Mutating a nanobody against a DUF5615 family PIN-like protein

The target is a DUF5615 family PIN-like protein from Saprospirales.

Target sequence: MLKFVVDTQLPRKLSDKLDELGADSIHVSHYLAGHLFDDIEIKEIAIGQDRIIVSKDADFHNHFVLKGSPPKILLLKVGNISNKELLRFIELHYPDIFSFFEQGNNMIVIDRQSIAVYR

Starting nanobody, numbered sequentially along the chain: QVQLVETGGGLVQPGGSLRLSCAASGFIFDLSIMGWARQVPGKGLEWVSYIIKDGPLKYQDSVKGRFTISRDNAKSTVYLQMNSLKPEDTAVYYCATDAVFGPGSKPQPSWGQGTQVTVSS

Computed backbone of the complex, before any changes:
């Protein structure tokens, strides 16, 4: 079972969808002060709870390039996307996301055309 | 069950100091985010400060430089040192946590009962 923390820029419904797909997901807004959290707090949570960060923010990609895992990262390069399309996108690709993390990859970058995986 | 008990409130003159304490139990204190919020009379609840483990901490702009949050993990206690108090700081202060019950468990948001701070001549 994969565990996620979904950052502020992504909708809470994405976290709910991940739970429906069999994951254990928390959106940052779950935390009482979550509206105040930046990347530092989100990374501390992810490391402390062994959660994969789900984000659109390139700063998490840059952290992975410089420091590696932990934390693990799922980076969504989907641009300006409606909630409905985002949920369908995640549902469509979740089997691959699950398989790639279970194979020992530590970052997955996914857009509408491709999935890139990193150890 | 999560328990948060605030102490240290009271009446103080402008420019004075108070130290709030929040004794916590029923969860893994070391892994839990601790913080303070306040209910100002006639206004909504507003965030004052939080601290994640021994790392990231933040303050509301209006209290920066005057208030200091800290925690003592051995005593399961979080503190708010309030210096240079102003009448605008008059509020009920609540201890708050995102309580963790085990490694990798989802945190449970919880609040204390509150302690009154009154800054008045």
């Amino acid at each position: 079972m994969l565990k996620f923390v979904v950052d502020t820029q992504l909708p809470r419904k994405l976290s709910d969808k991940l739970d429906e797909l069999g994951a254990d997901s928390i959106h940052v807004s779950h935390y009482l002060a979550g509206h105040l959290f930046d990347d530092i707090e989100i990374k501390e949570i992810a490391i402390g709870q062994d959660r994969i960060i789900v984000s659109k923010d390139a700063d998490f990609h840059n952290h992975f390039v410089l420091k590696g895992s932990p934390p693990k990262i799922l980076l969504l390069k989907v641009g300006n996307i409606s909630n409905k399309e985002l949920l369908r996108f995640i549902e469509l690709h979740y089997p691959d996301i699950f398989s790639f993390f279970e194979q020992g990859n530590n970052m997955i970058v996914i857009d509408r055309q491709s999935i890139a995986v990193y150890r | 069950q999560v328990q948060l008990v605030e102490t240290g409130g009271g009446l103080v003159q402008p420019g004075g100091s108070l130290r709030l304490s929040c004794a916590a139990s029923g969860f893994i204190f070391d892994l839990s985010i601790m913080g303070w919020a306040r209910q100002v009379p006639g206004k909504g609840l507003e965030w004052v400060s939080y601290i994640i483990k021994d790392g990231p901490l933040k303050y509301q702009d209006s209290v920066k430089g005057r208030f200091t949050i800290s925690r003592d993990n051995a005593k399961s206690t979080v503190y708010l040192q309030m210096n240079s108090l102003k009448p605008e700081d008059t509020a009920v202060y609540y201890c708050a946590t995102d309580a963790v019950f085990g490694p990798g468990s989802k945190p449970q948001p919880s609040w204390g009962q509150g302690t009154q701070v009154t800054v008045s001549s």

All structures here are models, so every effect on binding is a prediction and not a measurement.

The first mutant is Lys58Thr + Lys106Met. In CDR2, Lys58 forms salt bridges with the target's Asp38 and Glu41 and a hydrogen bond to its Leu36 backbone; in CDR3, Lys106 pairs with the target's Asp19 and contacts Asp24, Ser25 and Ile26. Predicted affinity falls sharply, and the starting design stays the running best. The mutant cannot be placed reliably, plausibly because two positive charges facing acidic patches vanish together.

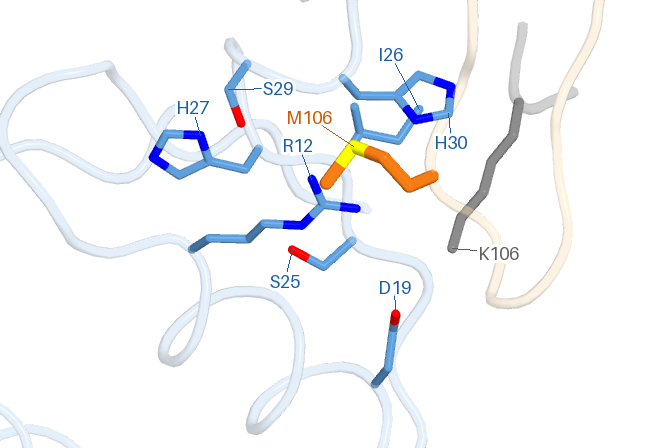
Lys106Met overlaid on the earlier pose near target Asp19, Ser25 and Ile26, with the old side chain gray, the new one orange and target residues blue. Throughout, dashed lines are the polar contacts of just the one model drawn; a bond that most other predictions lack is treated as absent in the text.

Pro56Thr changes a CDR2 proline lying against Ile40, Glu41 and Glu44 on a target helix. The modelled interface improves, making this the running best. Thr56 itself touches only Glu44, but the binder's Lys53 and Lys58 now rest against Glu44 and Glu41, respectively. Removing the rigid ring may let the loop settle differently.

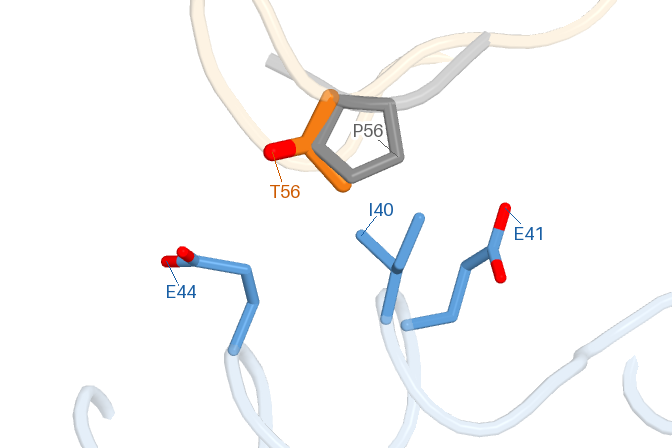
Pro56Thr beside target Ile40, Glu41 and Glu44.

Next is Lys53Phe + Val100Phe. Lys53 in CDR2 makes a salt bridge with the target's Glu44, while Val100 in CDR3 only grazes its Gln49. The pair comes out ahead in the prediction and is kept. Phe53 spreads along the target helix over Glu44, Ile45, Gly48 and Gln49, and Phe100 leans on Gln49. The extra buried surface probably outweighs the lost salt bridge, though neither ring can be credited separately.

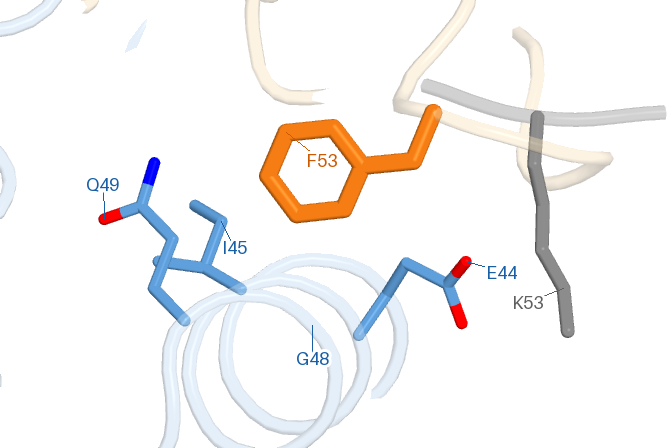
Lys53Phe with target Glu44, Ile45, Gly48 and Gln49.

Leu31Glu alters a CDR1 residue whose backbone hydrogen-bonds to the target's Gln49. Predicted affinity is essentially unchanged, and the mutation is not adopted. Glu31 keeps that bond, as one might expect of a main-chain contact.

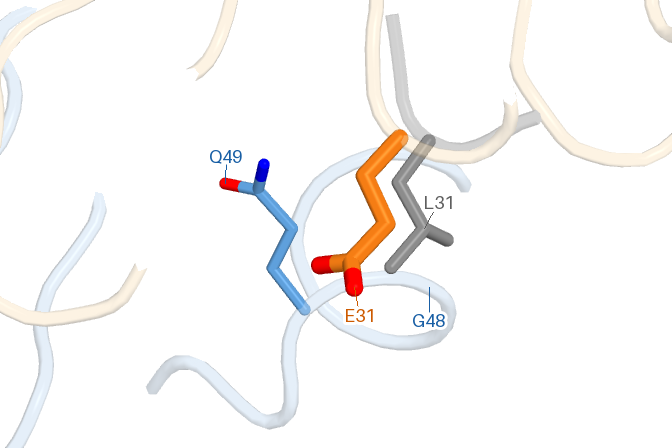
Leu31Glu near target Gly48 and Gln49.

In Tyr50Gln + Ile52Val + Phe100Leu + Ser110Phe, the two CDR2 residues are well engaged: Tyr50 covers the target's Ala33, Leu36 and Phe37 and hydrogen-bonds to Glu41, and Ile52 meets Glu41 and Glu44. In CDR3, Phe100 touches the target's Gln49 and Ser110 brushes Leu32. This mutant falls far behind in the prediction and is dropped. No dependable pose emerges; shrinking three contacting side chains is a plausible cause.

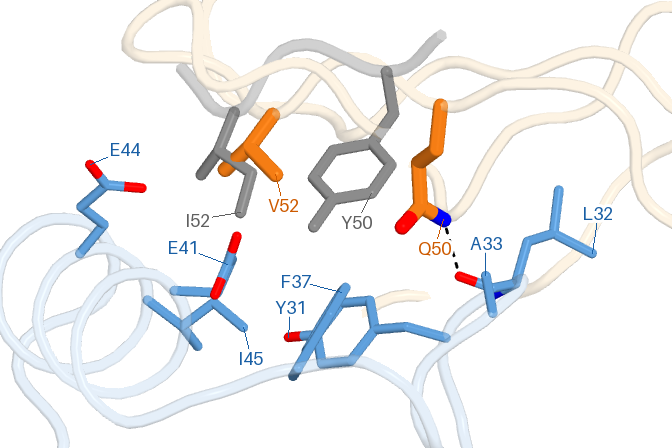
Tyr50Gln and Ile52Val facing target Ala33, Phe37, Glu41 and Glu44.

Tyr50Phe removes just the hydroxyl that bonds to the target's Glu41. The modelled interface deteriorates badly, so tyrosine stays. Phe50 holds the target's Ala33 and Leu36 but loses both Phe37 and Glu41, and the binder's Leu31 lets go of Gln49. In this background, the hydroxyl may help seat the ring.

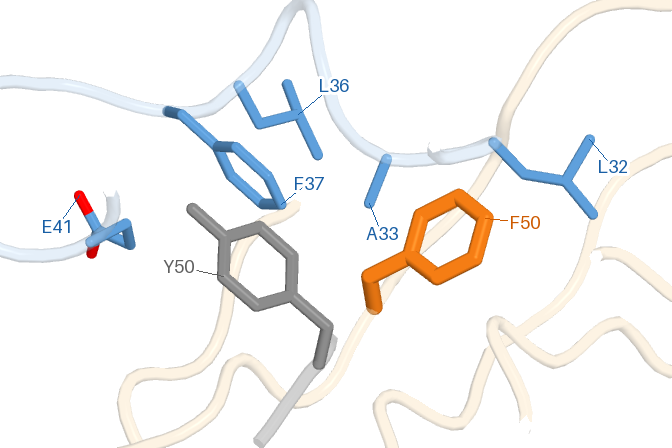
Tyr50Phe among target Ala33, Leu36, Phe37 and Glu41.

Phe53Gly + Lys58Ile + Gly104Tyr + Pro107Lys spans two loops. Phe53 covers the target helix, Lys58 pairs with its Asp38 and Glu41, the Gly104 backbone bonds to its Asp24, and Pro107 sits against its Ile26 and Tyr31. Predicted affinity drops steeply, and the set is discarded. The model finds no convincing arrangement, perhaps because nonpolar contacts and salt bridges go at once.

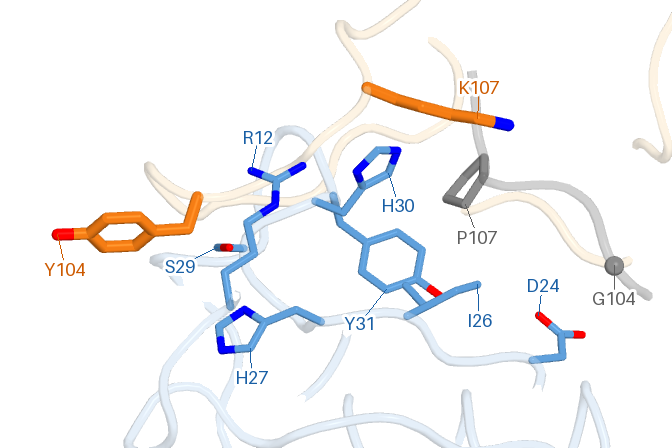
Pro107Lys and Gly104Tyr overlaid on the earlier pose, near target Asp24, Ile26, His30 and Tyr31.

Tyr50Met puts a flexible chain in place of the ring spanning the target's Ala33, Leu36, Phe37 and Glu41. It comes out far behind in the prediction and is not kept. Like Phe50 before it, Met50 retains only Ala33 and Leu36, suggesting that hydrophobicity is insufficient without reach across the whole patch.

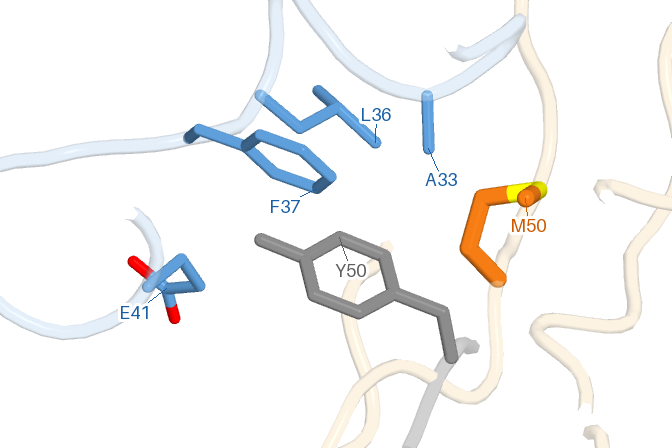
Tyr50Met with target Ala33, Leu36, Phe37 and Glu41.

Asp54Lys reverses a CDR2 charge that sits close to the target's likewise negative Glu44. Predicted affinity rises, and the mutant becomes the running best. Lys54 lies against Glu44, and the backbones of binder residues 53, 54 and 55 all now hydrogen-bond to that glutamate. No salt bridge appears, so the likely gain is relief of repulsion, letting the loop close around the carboxylate.

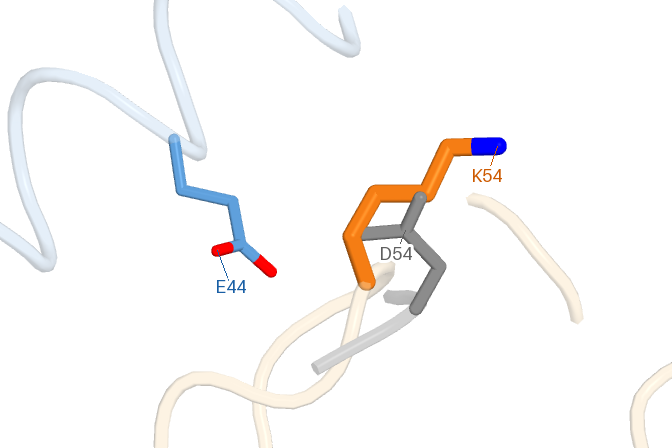
Asp54Lys next to target Glu44.

Ile52Ala + Phe53Leu + Gly55Ala + Lys58Ala is confined to CDR2. Ile52 touches the target's Phe37, Glu41 and Glu44, Phe53 covers the helix, Gly55 bonds to Glu44, and Lys58 pairs with Asp38 and Glu41. The modelled interface deteriorates severely, and none is retained. Ala52 hardly reaches the target, Leu53 keeps only its backbone bond, and Ala55 and Ala58 make no lasting contact. The loop seems stripped of most of its grip.

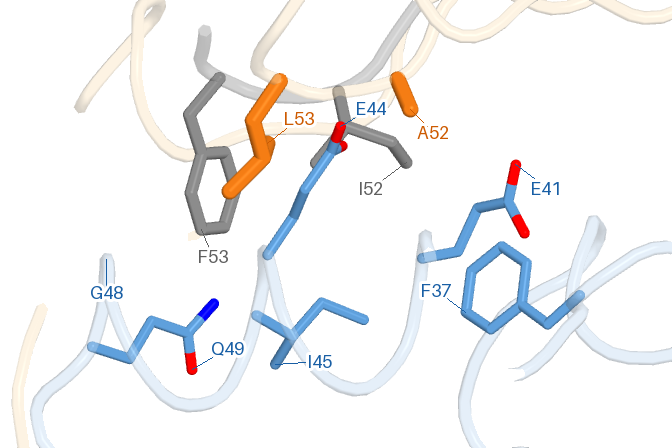
Phe53Leu and Ile52Ala opposite target Phe37, Glu41, Glu44 and Ile45.

Then comes Asp30Ser + Leu31Glu + Ile33Val + Leu57Ser. Asp30 in CDR1 and Leu57 in CDR2 have no stable target partners; Leu31 contacts the target's Gly48 and Gln49, and Ile33 its Tyr31, Phe37 and Ile45. The combination comes out ahead in the prediction and takes over as the running best. Glu31 now rests on Gln49, Val33 gives up Ile45, and both serines stay unengaged. These contacts do not explain the gain, and Leu31Glu alone was neutral earlier.

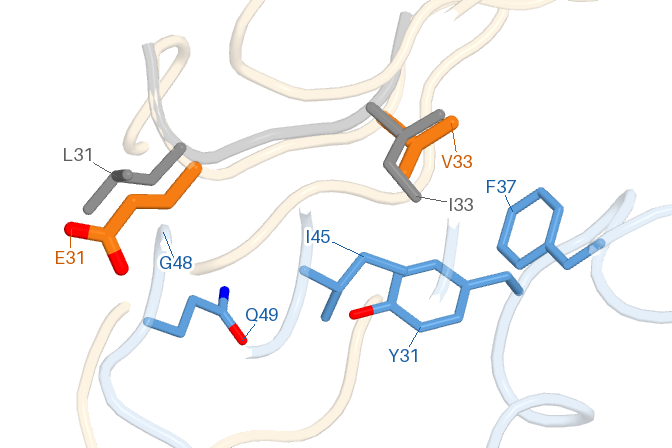
Ile33Val and Leu31Glu with target Tyr31, Phe37, Ile45 and Gln49.

Gly104Trp adds bulk where the CDR3 backbone hydrogen-bonds to the target's Asp24. The prediction hardly moves, so glycine remains. Trp104 preserves the bond and touches the target's Met1 and Asp24; there is apparently room here, but little to gain by filling it.

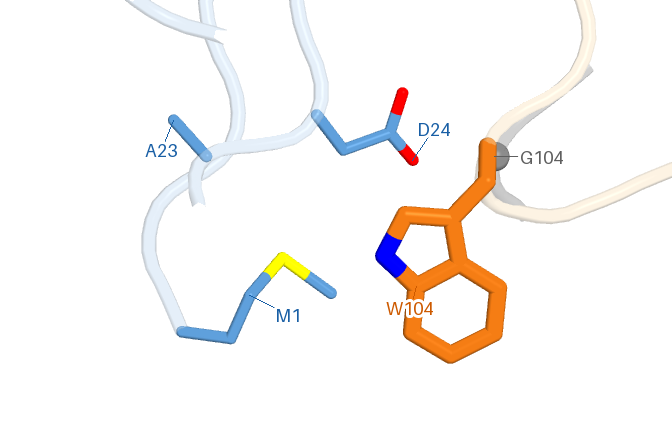
Gly104Trp beside target Met1, Ala23 and Asp24.

Glu31Asp + Ile52Leu + Phe53Lys + Thr56Pro changes four residues along the target helix. Glu31 meets its Gln49, Ile52 its Phe37, Glu41 and Glu44, and Phe53 its Ile45, Gly48 and Gln49, while Thr56 now hydrogen-bonds to Glu44 through both backbone and side chain. Predicted affinity plunges, and the running best stands. No pose is trustworthy, but proline cannot donate either of threonine's bonds, and lysine is probably a poor substitute for the ring.

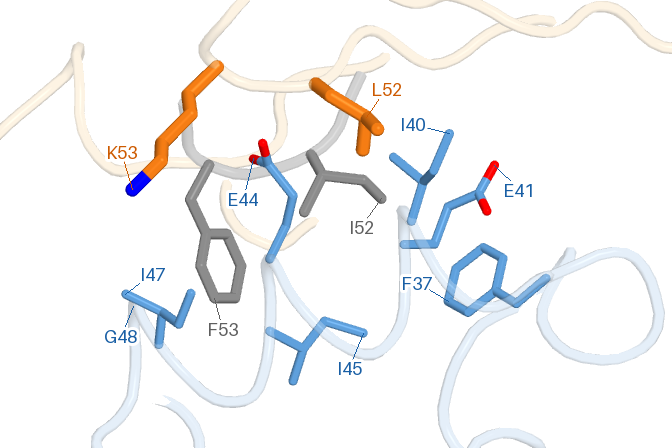
Ile52Leu and Phe53Lys along target Phe37, Glu41, Glu44, Ile45 and Gly48.

Tyr50Val + Phe100Leu shrinks two aromatics, one over the target's Ala33, Leu36, Phe37 and Glu41, the other against its Gln49. The modelled interface deteriorates markedly, and both rings stay. Val50 touches the target's Leu32, Ala33 and Phe37 but misses Leu36 and Glu41, and Leu100 only skims Gln49. Either loss of reach could be responsible.

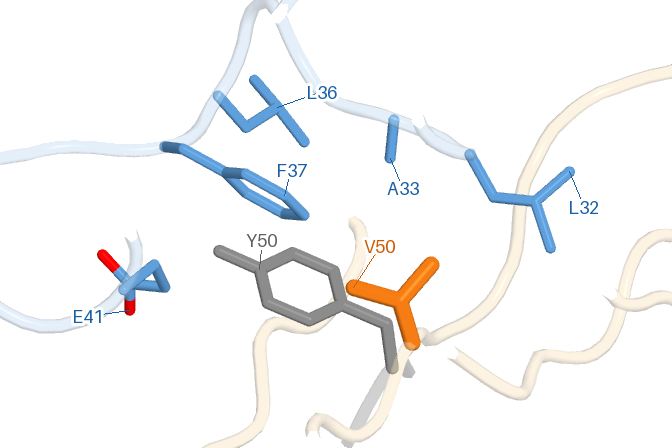
Tyr50Val near target Leu32, Ala33, Leu36, Phe37 and Glu41.

With Thr56Asp + Phe100Met, the residues replaced are the threonine that touches the target's Ile40 and Glu41 and bonds to Glu44, and the ring on its Gln49. The mutant lands far behind in the prediction and is set aside. Asp56 brings negative charge close to Glu41, binder residues 53 and 55 lose their backbone bonds to Glu44, and Met100 makes only glancing contact. Repulsion probably contributes, mirroring position 54.

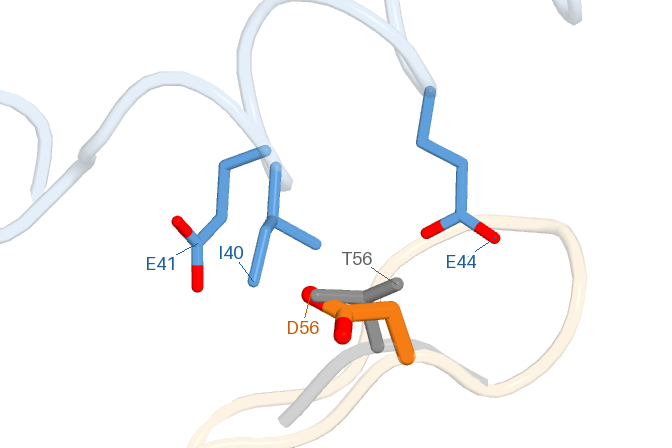
Thr56Asp facing target Ile40, Glu41 and Glu44.

Pro109Asn replaces a CDR3 proline resting on the target's Leu32. Predicted affinity holds level, and proline is retained. Asn109 keeps that contact and adds a hydrogen bond to the target's His30 backbone, which may merely replace a bond to water.

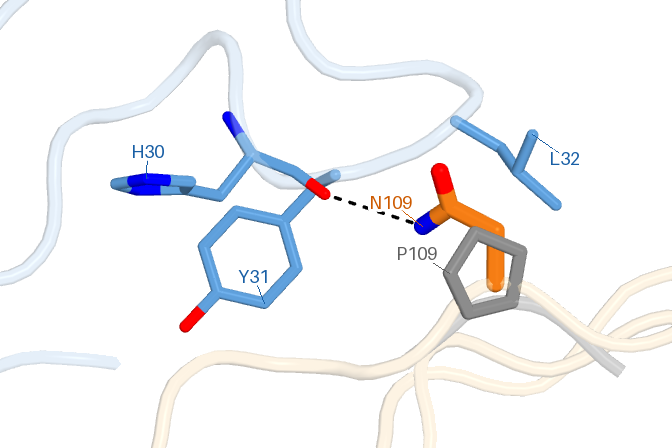
Pro109Asn with target His30, Tyr31 and Leu32.

Thr97Lys changes a residue at the base of CDR3 that scarcely reaches the target's Leu32. The modelled interface deteriorates drastically, so the mutation is rejected. The complex cannot be modelled with assurance, and so slight a contact does not explain why; a long charged chain might disturb the loop's own structure.

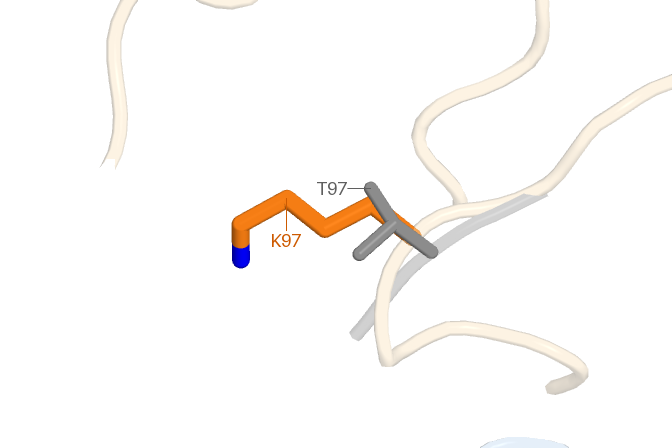
Thr97Lys overlaid on the earlier pose, with no target residue near enough to draw.

Phe53Lys + Gly104Arg puts positive charges in place of the ring on the target's Ile45, Gly48 and Gln49 and the glycine bonded to its Asp24. Predicted affinity falls a long way, and neither is carried forward. There is no credible pose to inspect. Since position 104 accepted tryptophan, losing Phe53 is the likelier cause, although arginine is not tested alone.

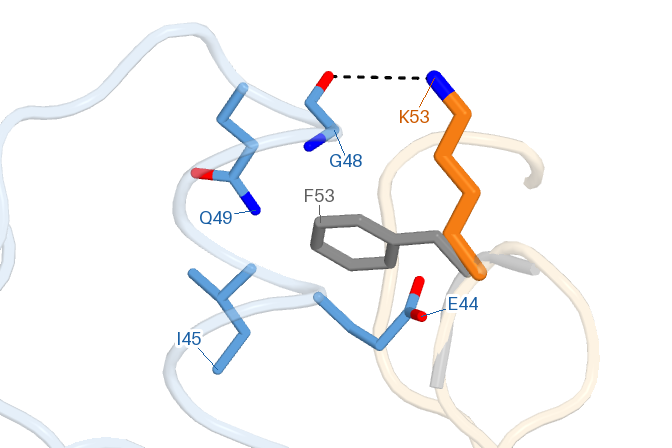
Phe53Lys against target Glu44, Ile45, Gly48 and Gln49.

Tyr50Phe is tried on the current running best, where tyrosine still covers the target's Ala33, Leu36 and Phe37 and bonds to Glu41. It comes out about even in the prediction, and tyrosine is kept. Unlike before, Phe50 touches all four residues, losing only the hydrogen bond. The intervening mutations may hold the ring in place, making the hydroxyl dispensable.

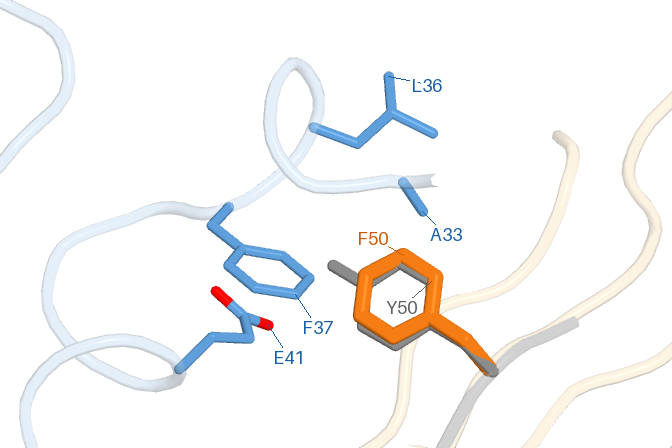
Tyr50Phe on the later background, with target Ala33, Leu36, Phe37 and Glu41.

The overall best carries Asp30Ser + Leu31Glu + Ile33Val + Lys53Phe + Asp54Lys + Pro56Thr + Leu57Ser + Val100Phe. Its interface is modelled with confidence, and its predicted affinity is far above the starting design's.

Final nanobody: QVQLVETGGGLVQPGGSLRLSCAASGFIFSESVMGWARQVPGKGLEWVSYIIFKGTSKYQDSVKGRFTISRDNAKSTVYLQMNSLKPEDTAVYYCATDAFFGPGSKPQPSWGQGTQVTVSS

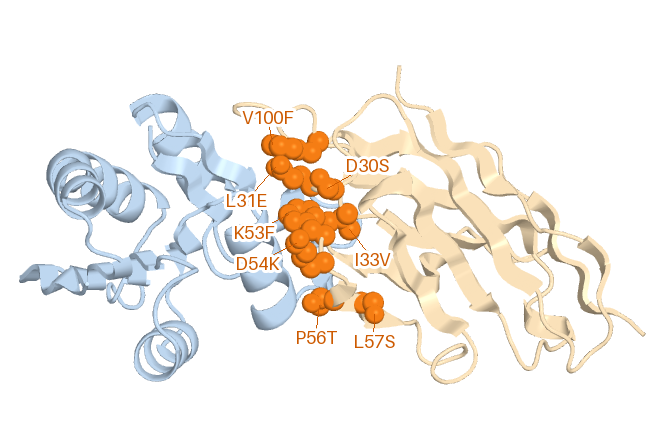
The whole final complex, with the target pale blue, the binder pale orange and the changed side chains as orange spheres.

The predictions favor a binder whose CDR2 fits both the acidic and the nonpolar parts of the target helix from Ile40 to Gln49. Position 50 wants an aromatic ring reaching from the target's Ala33 and Leu36 to Phe37 and Glu41, with tyrosine the safer choice. The backbone of binder residues 53 to 56 cradles the target's Glu44, with lysine favored at 54 and threonine at 56. Ile52, Phe53, Phe100 and Lys58 add packing and salt bridges, while Lys106 pairs with the target's Asp19, though these are changed only in combinations. Binder Val33, Asp98, Pro107 and Trp111 surround the target's Tyr31 and Leu32, and positions 31, 104 and 109 tolerate the single changes tried.

The predictions argue against acidic side chains near the target's Glu41 and Glu44, nonaromatic replacements for the binder's rings, proline at 56, lysine at 97, and removing both charge-paired lysines. As position 50 shows, the predicted cost of a mutation can depend on the rest of the binder.